# An antibody Fv against a DUF35 domain-containing protein

The target was a DUF35 domain-containing protein from Verrucomicrobiota.

Target sequence: MSAPEEPTNNRLKQAEKITSHPEQYKVCEACGSIVVTRAVTCPSCHGYRFDASSFRVVSQAKDLAMRAAHSVLASDLM

Starting heavy (HC) and light (LC) variable domains, each numbered sequentially: VH: QVQLVQSGAEVKKPGASVKVSCKASGYTFTSSYMHWVRQAPGQRLEWMGDIKASTGETGYNQKFKGRVTITRDTSASTAYMELSSLRSEDTAVYYCARLRFYYDGSWGQGTLVTVSS VL: DIVMTQSPLSLPVTPGEPASISCRSRQSLLSDNGNNVLAWYLQKPGQSPQLLIYKGSNRKSGVPDRFSGSGSGTDFTLKISRVEAEDVGVYYCFQMLGGISTFGGGTKLEIK

In silico complex, binder last:
Amino acid sequence: MSAPEEPTNNRLKQAEKITSHPEQYKVCEACGSIVVTRAVTCPSCHGYRFDASSFRVVSQAKDLAMRAAHSVLASDLM
Amino acid sequence: QVQLVQSGAEVKKPGASVKVSCKASGYTFTSSYMHWVRQAPGQRLEWMGDIKASTGETGYNQKFKGRVTITRDTSASTAYMELSSLRSEDTAVYYCARLRFYYDGSWGQGTLVTVSS
Amino acid sequence: DIVMTQSPLSLPVTPGEPASISCRSRQSLLSDNGNNVLAWYLQKPGQSPQLLIYKGSNRKSGVPDRFSGSGSGTDFTLKISRVEAEDVGVYYCFQMLGGISTFGGGTKLEIK
Repeated sequence: MSAPEEPTNNRLKQAEKITSHPEQYKVCEACGSIVVTRAVTCPSCHGYRFDASSFRVVSQAKDLAMRAAHSVLASDLM
Repeated sequence: QVQLVQSGAEVKKPGASVKVSCKASGYTFTSSYMHWVRQAPGQRLEWMGDIKASTGETGYNQKFKGRVTITRDTSASTAYMELSSLRSEDTAVYYCARLRFYYDGSWGQGTLVTVSS
Repeated sequence: DIVMTQSPLSLPVTPGEPASISCRSRQSLLSDNGNNVLAWYLQKPGQSPQLLIYKGSNRKSGVPDRFSGSGSGTDFTLKISRVEAEDVGVYYCFQMLGGISTFGGGTKLEIK
């Protein structure tokens, strides 16, 4: 009877960093990785299409923080 | 919430051009890409190209070889697709779409373009 | 272009029975982080396409859990555990990995 998708402390801190400054990030439209705005291609899937809206960045950061325990690549959060 | 509303059906003669509009609402238009997809009667979906709404940079399916031009007007939150040198095989429903692999993809209602003499 | 091949092209199904649709990519759709850049769409008769599955296996919010996606790299499968009348339409796989996005040829699901 647990909330099996609760984030770890590290994922919560990563999400807070992103949600506090969403203008510094964008979300890959192909795979959902969060990258810094200067990235030209997604390091996870090599796509080039991004959504830079603050709503999408905040929403995605929260979604990734709440996922079941599995690794989040450092490049997803660069 | 997100809505993509396209211009109405068009009937054209071979050799003419058509310009379809797609007005977006419910999201920040300049934050992402808009795509155009067509579907001839009884046929598969066919990706035509896209535009980065903020910059106007485009990508095109080579099949259309310079006959398609995708533009946008950021002040009107509207994307456009123009197809020139129309042929009868260009008769199709043309869609604008936000193609996203997570959370709400959105499609316009489609615009029937009929090319006949 | 990344060529996407679907099978079968037509899939008649008795209501309540399972259905399985295959999509094969000529190139791997697996990204370096282990995510597959592959989506499944359903186009019901007379409607615009709608997203069912993203990243190969993730259901979009609101999609019934009888739909599931599986596979990796070049071979992907969409399964419907128990087909209902509302599931009729054409199913497409779709990729955005390269600069040019492509759809599969479609699979028409029909009630027999």

All structures and binding outcomes here were predicted by computation, not measured.

## The loops around target Ala30 and Ser44

The first variant put isoleucine in place of LC Asp32, whose backbone hydrogen-bonded to that of target Ser44, and leucine in place of LC Val37, which rested on target Ala30. The pair was predicted to be deleterious, and the starting design stayed. No reliable pose emerged to explain why.

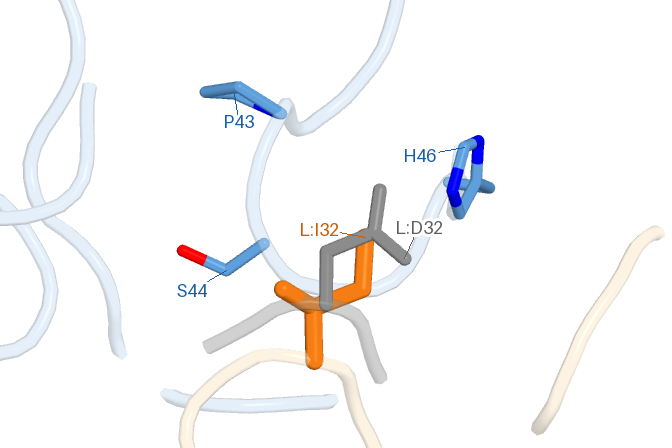
Isoleucine in place of LC Asp32 near target Pro43, Ser44 and His46, with the old side chain gray, the new orange and target residues blue. Dashes in these pictures mark polar contacts in a single prediction; the text counts only contacts that most of the models share.

Next came leucine in place of HC Phe101, which touched target Glu29 and Ala30, and isoleucine in place of LC Leu97, which lay against target Cys45. Predicted affinity was higher, making this the best design so far. HC Leu101 kept the same contacts, while LC Ile97 only grazed Cys45. Light-chain hydrogen bonds were both gained and lost elsewhere, leaving no clear explanation.

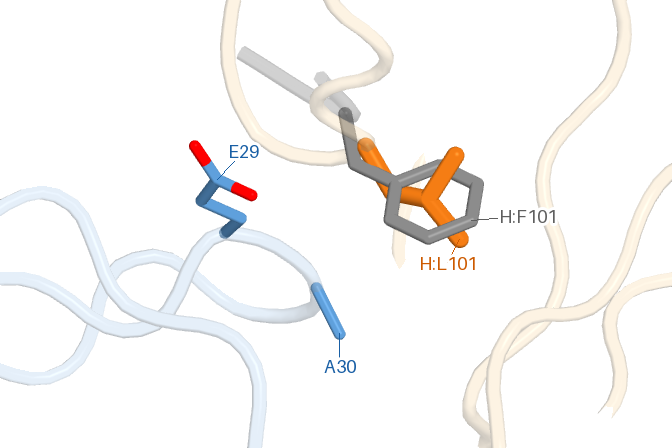
Leucine in place of HC Phe101, beside target Glu29 and Ala30.

Alanine in place of HC Ser32, which contacted target Asp51, accompanied methionine in place of HC Tyr102, whose ring spanned target Val27, Glu29, Cys31, Gly32, Arg56 and Gln60. This was computed to be strongly unfavorable and was dropped. The pose was too uncertain to implicate either replacement.

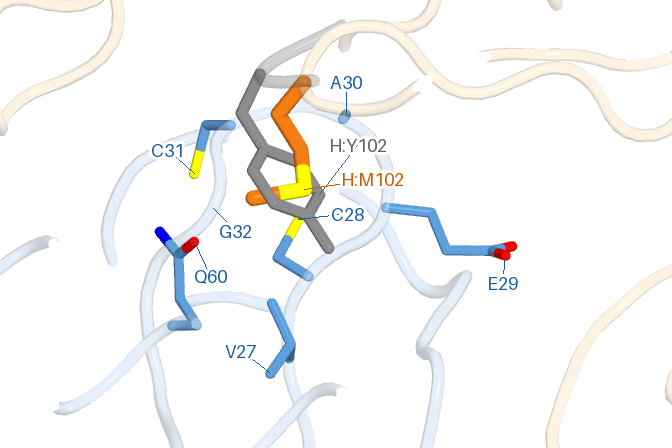
Methionine in place of HC Tyr102, with target Val27 through Gly32 and Gln60.

## The surfaces around target Cys31 and Arg49

The next variant had glutamate in place of HC Asp50, a salt-bridge partner of target Arg49, and tryptophan in place of LC Lys55, which leaned on target Cys31. It was predicted to stabilize the complex and became the best design so far. The longer HC Glu50 kept the bridge and also reached target Tyr48. LC Trp55 covered target Cys31 and Gly32 and hydrogen-bonded to the Ala30 backbone. A broad ring with a hydrogen-bond donor plausibly suited this patch of small residues.

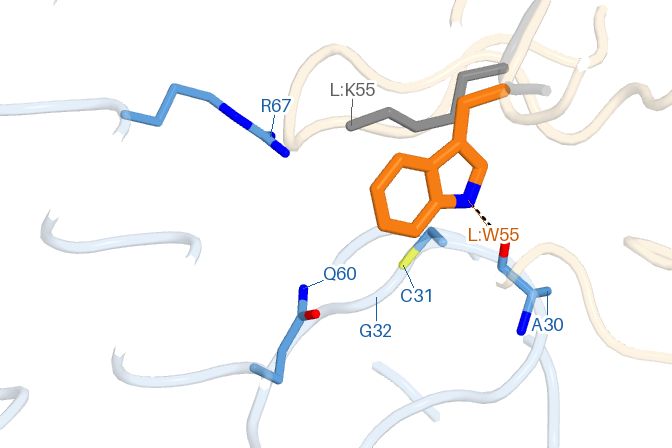
Tryptophan in place of LC Lys55 near target Ala30, Cys31 and Gly32, with the old binder overlaid on the new pose.

Phenylalanine in place of LC Asn35 was paired with alanine in place of LC Gly99. The asparagine had hydrogen-bonded to the target Cys31 backbone, and the glycine's backbone to target Tyr48 and Arg49. Predicted affinity was much lower, and neither was kept. LC Phe35 gave up its bond and met target Val72, while LC Ala99 retained both of its bonds. The lost bond or backbone strain at the former glycine might have contributed.

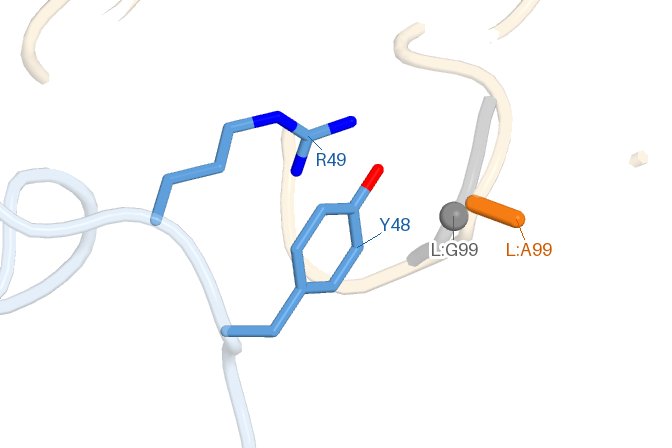
Alanine in place of LC Gly99, beside target Tyr48 and Arg49.

Another variant carried arginine in place of HC Tyr102, now lying on target Val27 and Arg56, and glycine in place of LC Asp32, which packed against target Ser44 and bonded to its backbone. The combination was predicted to be very harmful and was discarded. HC Arg102 traded its packing for a salt bridge to target Asp63, and LC Gly32 kept only the backbone bond. Extra positive charge near target Arg56, or a looser light-chain loop, could have been responsible.

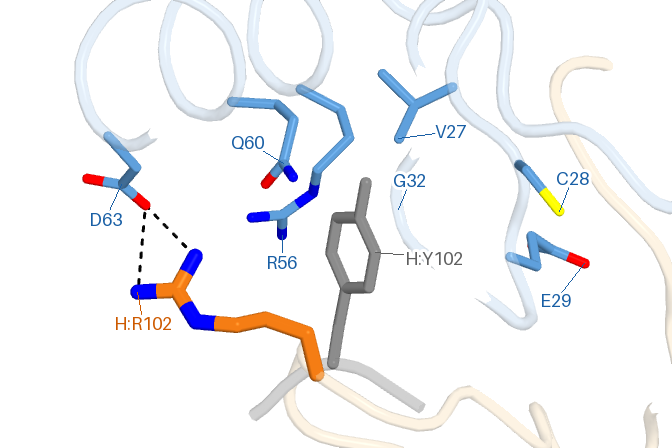
Arginine in place of HC Tyr102, with target Val27, Glu29, Arg56 and Asp63.

Alanine in place of LC Ser31 came with isoleucine in place of LC Ser101. The first serine had touched target Cys31 and Cys45 and bonded to the Ser44 backbone; the second had hydrogen-bonded to target Arg49. These replacements were predicted to be beneficial and were carried forward. LC Ala31 nestled against the same target residues, and LC Ile101 lay along Arg49. Nonpolar packing apparently served better than the hydroxyl bonds at one or both sites, and arginine's long aliphatic stem offers a surface for it.

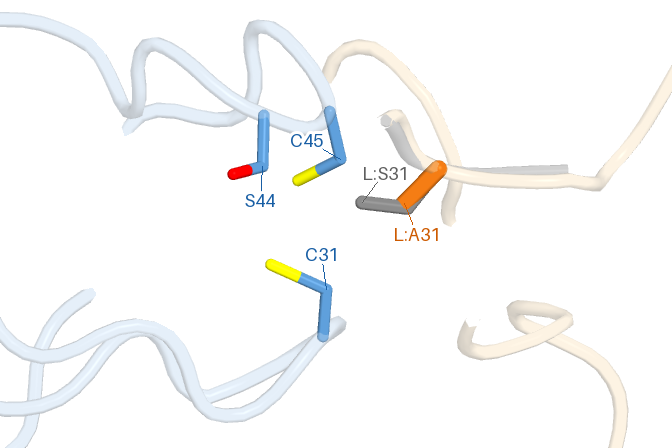
Alanine in place of LC Ser31, among target Cys31, Ser44 and Cys45.

Phenylalanine in place of LC Asn35, still bonded to the target Cys31 backbone, was then combined with asparagine in place of LC Met96, which contacted target Ala30 and Arg49. The prediction was neutral, so the best design so far stood. LC Phe35 found target Leu64, Arg67 and His70, while LC Asn96 added a bond to the target Glu29 backbone. Phenylalanine could thus be accommodated, which cast suspicion on LC Ala99 in the earlier pairing, although the background differed.

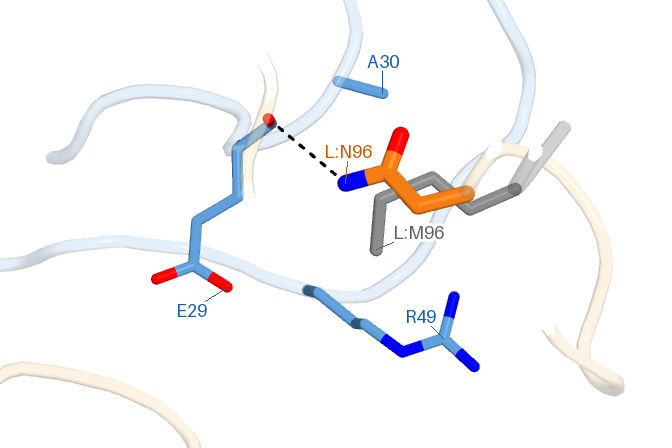
Asparagine in place of LC Met96, near target Glu29, Ala30 and Arg49.

## The charged contacts and their neighbors

One variant used aspartate in place of HC Glu50, which engaged target Tyr48 and Arg49, and lysine in place of HC Arg98, which formed a salt bridge with target Asp51. It was predicted to be harmless but brought no gain and was not adopted. HC Asp50 held only Arg49, and HC Lys98 made no stable contact. A new hydrogen bond from HC Tyr102 to target Asp51 may have compensated.

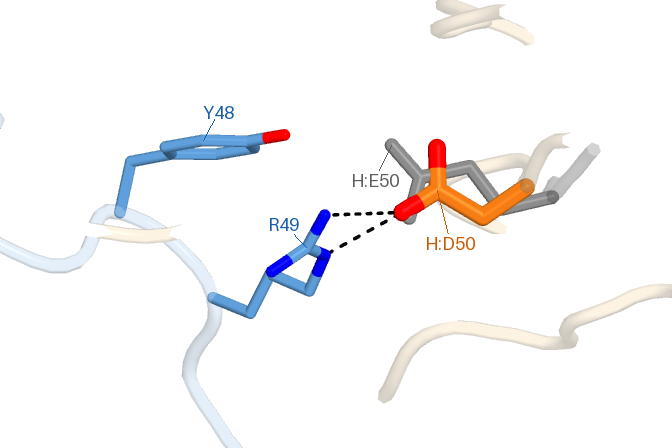
Aspartate in place of HC Glu50, beside target Tyr48 and Arg49.

Proline in place of HC Tyr102, then touching target Val27, Cys28, Glu29 and Arg56, was tried with glutamate in place of LC Asp32, which sat against target Ser44. Predicted affinity hardly moved, and neither was retained. HC Pro102 touched only Arg56, while LC Glu32 preserved the Ser44 contacts. The tyrosine ring seemed less important than its footprint suggested.

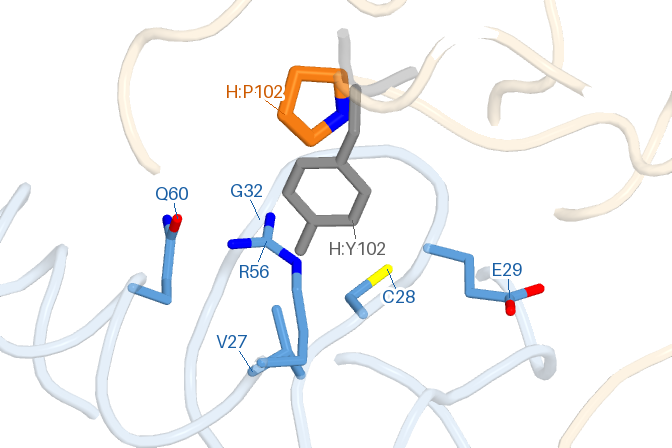
Proline in place of HC Tyr102, with target Val27, Cys28, Glu29 and Arg56.

Serine went in place of both LC Ala31, which touched target Cys31, Ser44 and Cys45, and LC Gly98, which was backbone-bonded to Cys45. The effect was computed to be neutral, leaving the best design so far unchanged. LC Ser31 lost only the Ser44 contact, and LC Ser98 kept its bond. This hinted that LC Ile101 had mattered more than LC Ala31 in their joint gain.

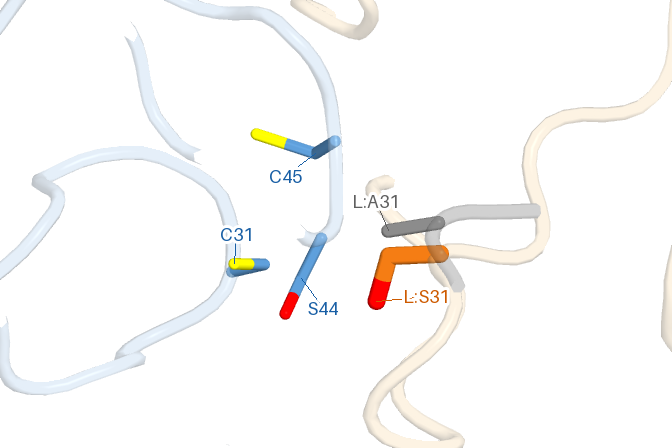
Serine in place of LC Ala31, among target Cys31, Ser44 and Cys45.

Aspartate in place of HC Glu50, the partner of target Tyr48 and Arg49, was next joined by lysine in place of LC Trp55, which covered target Ala30, Cys31 and Gly32. This was predicted to destabilize the complex and was rejected. HC Asp50 again held only Arg49, while LC Lys55 lost the ring's contacts and sat near the like-charged target Arg67. Since the aspartate had been tolerated in another pairing, losing tryptophan was the likelier cause.

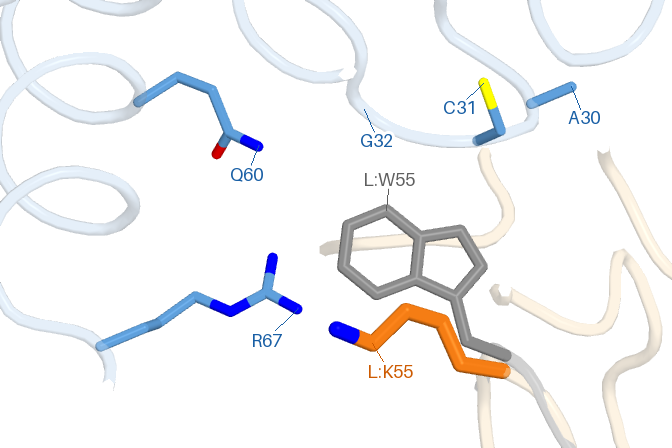
Lysine in place of LC Trp55, near target Ala30, Cys31, Gly32 and Arg67.

## The heavy-chain edge and the backbone contacts

Histidine in place of HC Thr28, which had no persistent target contact, accompanied alanine in place of HC Tyr102, which touched target Val27, Cys28, Glu29 and Arg56. Predicted affinity was about the same, and the variant was set aside. HC His28 just brushed target Ser53, and HC Ala102 barely reached Arg56. Again the ring looked dispensable.

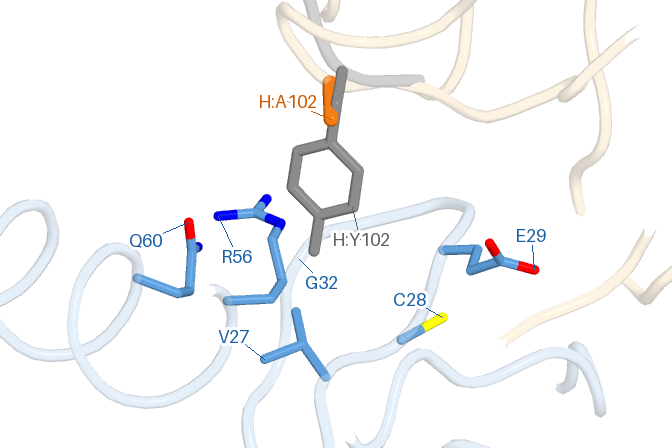
Alanine in place of HC Tyr102, with target Val27, Cys28, Glu29 and Arg56.

Glycine in place of HC Ser31, which contacted target Asp51, Ala52 and Ser53, came with serine in place of LC Gly34, which had no lasting contact. The pair was predicted to be neutral and was not kept. HC Gly31 retained only the backbone bond to Ala52, and LC Ser34 gained nothing. The HC Ser31 side chain probably contributed little.

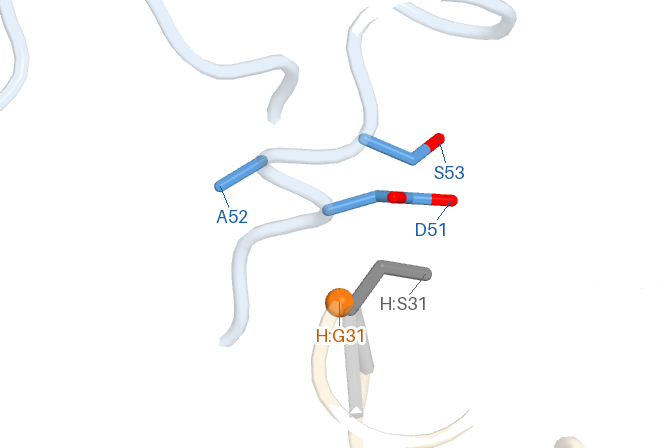
Glycine in place of HC Ser31, beside target Asp51, Ala52 and Ser53.

Serine in place of HC Tyr33, which lay against target Tyr48 and Arg49, was combined with asparagine in place of LC Gly98, backbone-bonded to target Cys45. Computed affinity was essentially unchanged, and the best design so far remained. HC Ser33 merely skimmed target Glu29, but new packing of HC Glu50 on target Arg49 perhaps offset the loss. LC Asn98 kept its bond, which needed no particular side chain.

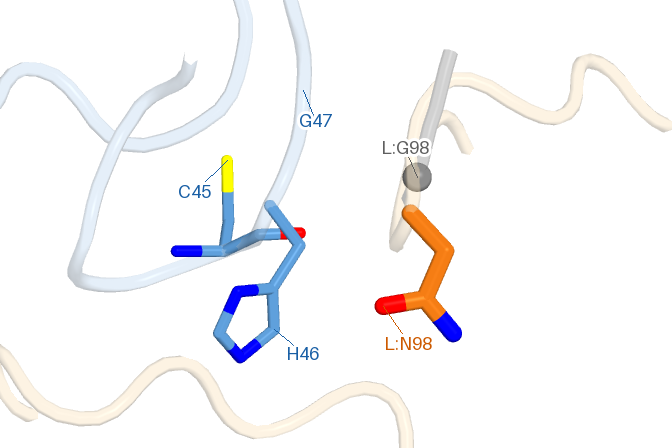
Asparagine in place of LC Gly98, near target Cys45, His46 and Gly47.

## What the target favors

The best design overall carried HC Glu50 and Leu101 with LC Ala31, Trp55, Ile97 and Ile101. Its predicted affinity was much higher than that of the starting design, though confidence in the modelled interface was only moderate.

Final sequence: VH: QVQLVQSGAEVKKPGASVKVSCKASGYTFTSSYMHWVRQAPGQRLEWMGEIKASTGETGYNQKFKGRVTITRDTSASTAYMELSSLRSEDTAVYYCARLRLYYDGSWGQGTLVTVSS VL: DIVMTQSPLSLPVTPGEPASISCRSRQSLLADNGNNVLAWYLQKPGQSPQLLIYWGSNRKSGVPDRFSGSGSGTDFTLKISRVEAEDVGVYYCFQMIGGIITFGGGTKLEIK

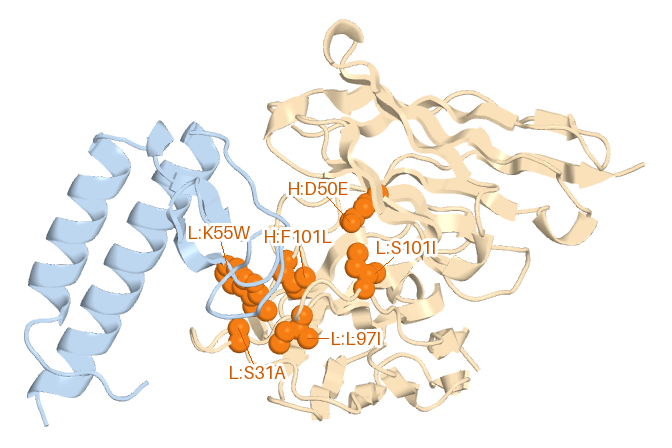
The final complex, with the target pale blue, the binder pale orange and side chains differing from the start as orange spheres.

The predictions favored tryptophan at LC 55 over target Ala30 through Gly32. Around target Arg49 they favored an acid at HC 50 and nonpolar packing from isoleucine at LC 101. A small residue at LC 31 fitted between the target cysteines, and leucine at HC 101 sufficed against target Ala30. HC Arg98 and Arg100 met target Asp51, though the former could be exchanged for lysine. Backbone bonds from LC 32, 98 and 99 followed the target loop from Ser44 to Arg49, and LC 32 fared best when acidic.

The predictions argued against lysine at LC 55 and, less certainly because replacements came in pairs, against methionine or arginine at HC 102, isoleucine or glycine at LC 32, alanine at LC 99 or HC 32, and leucine at LC 37.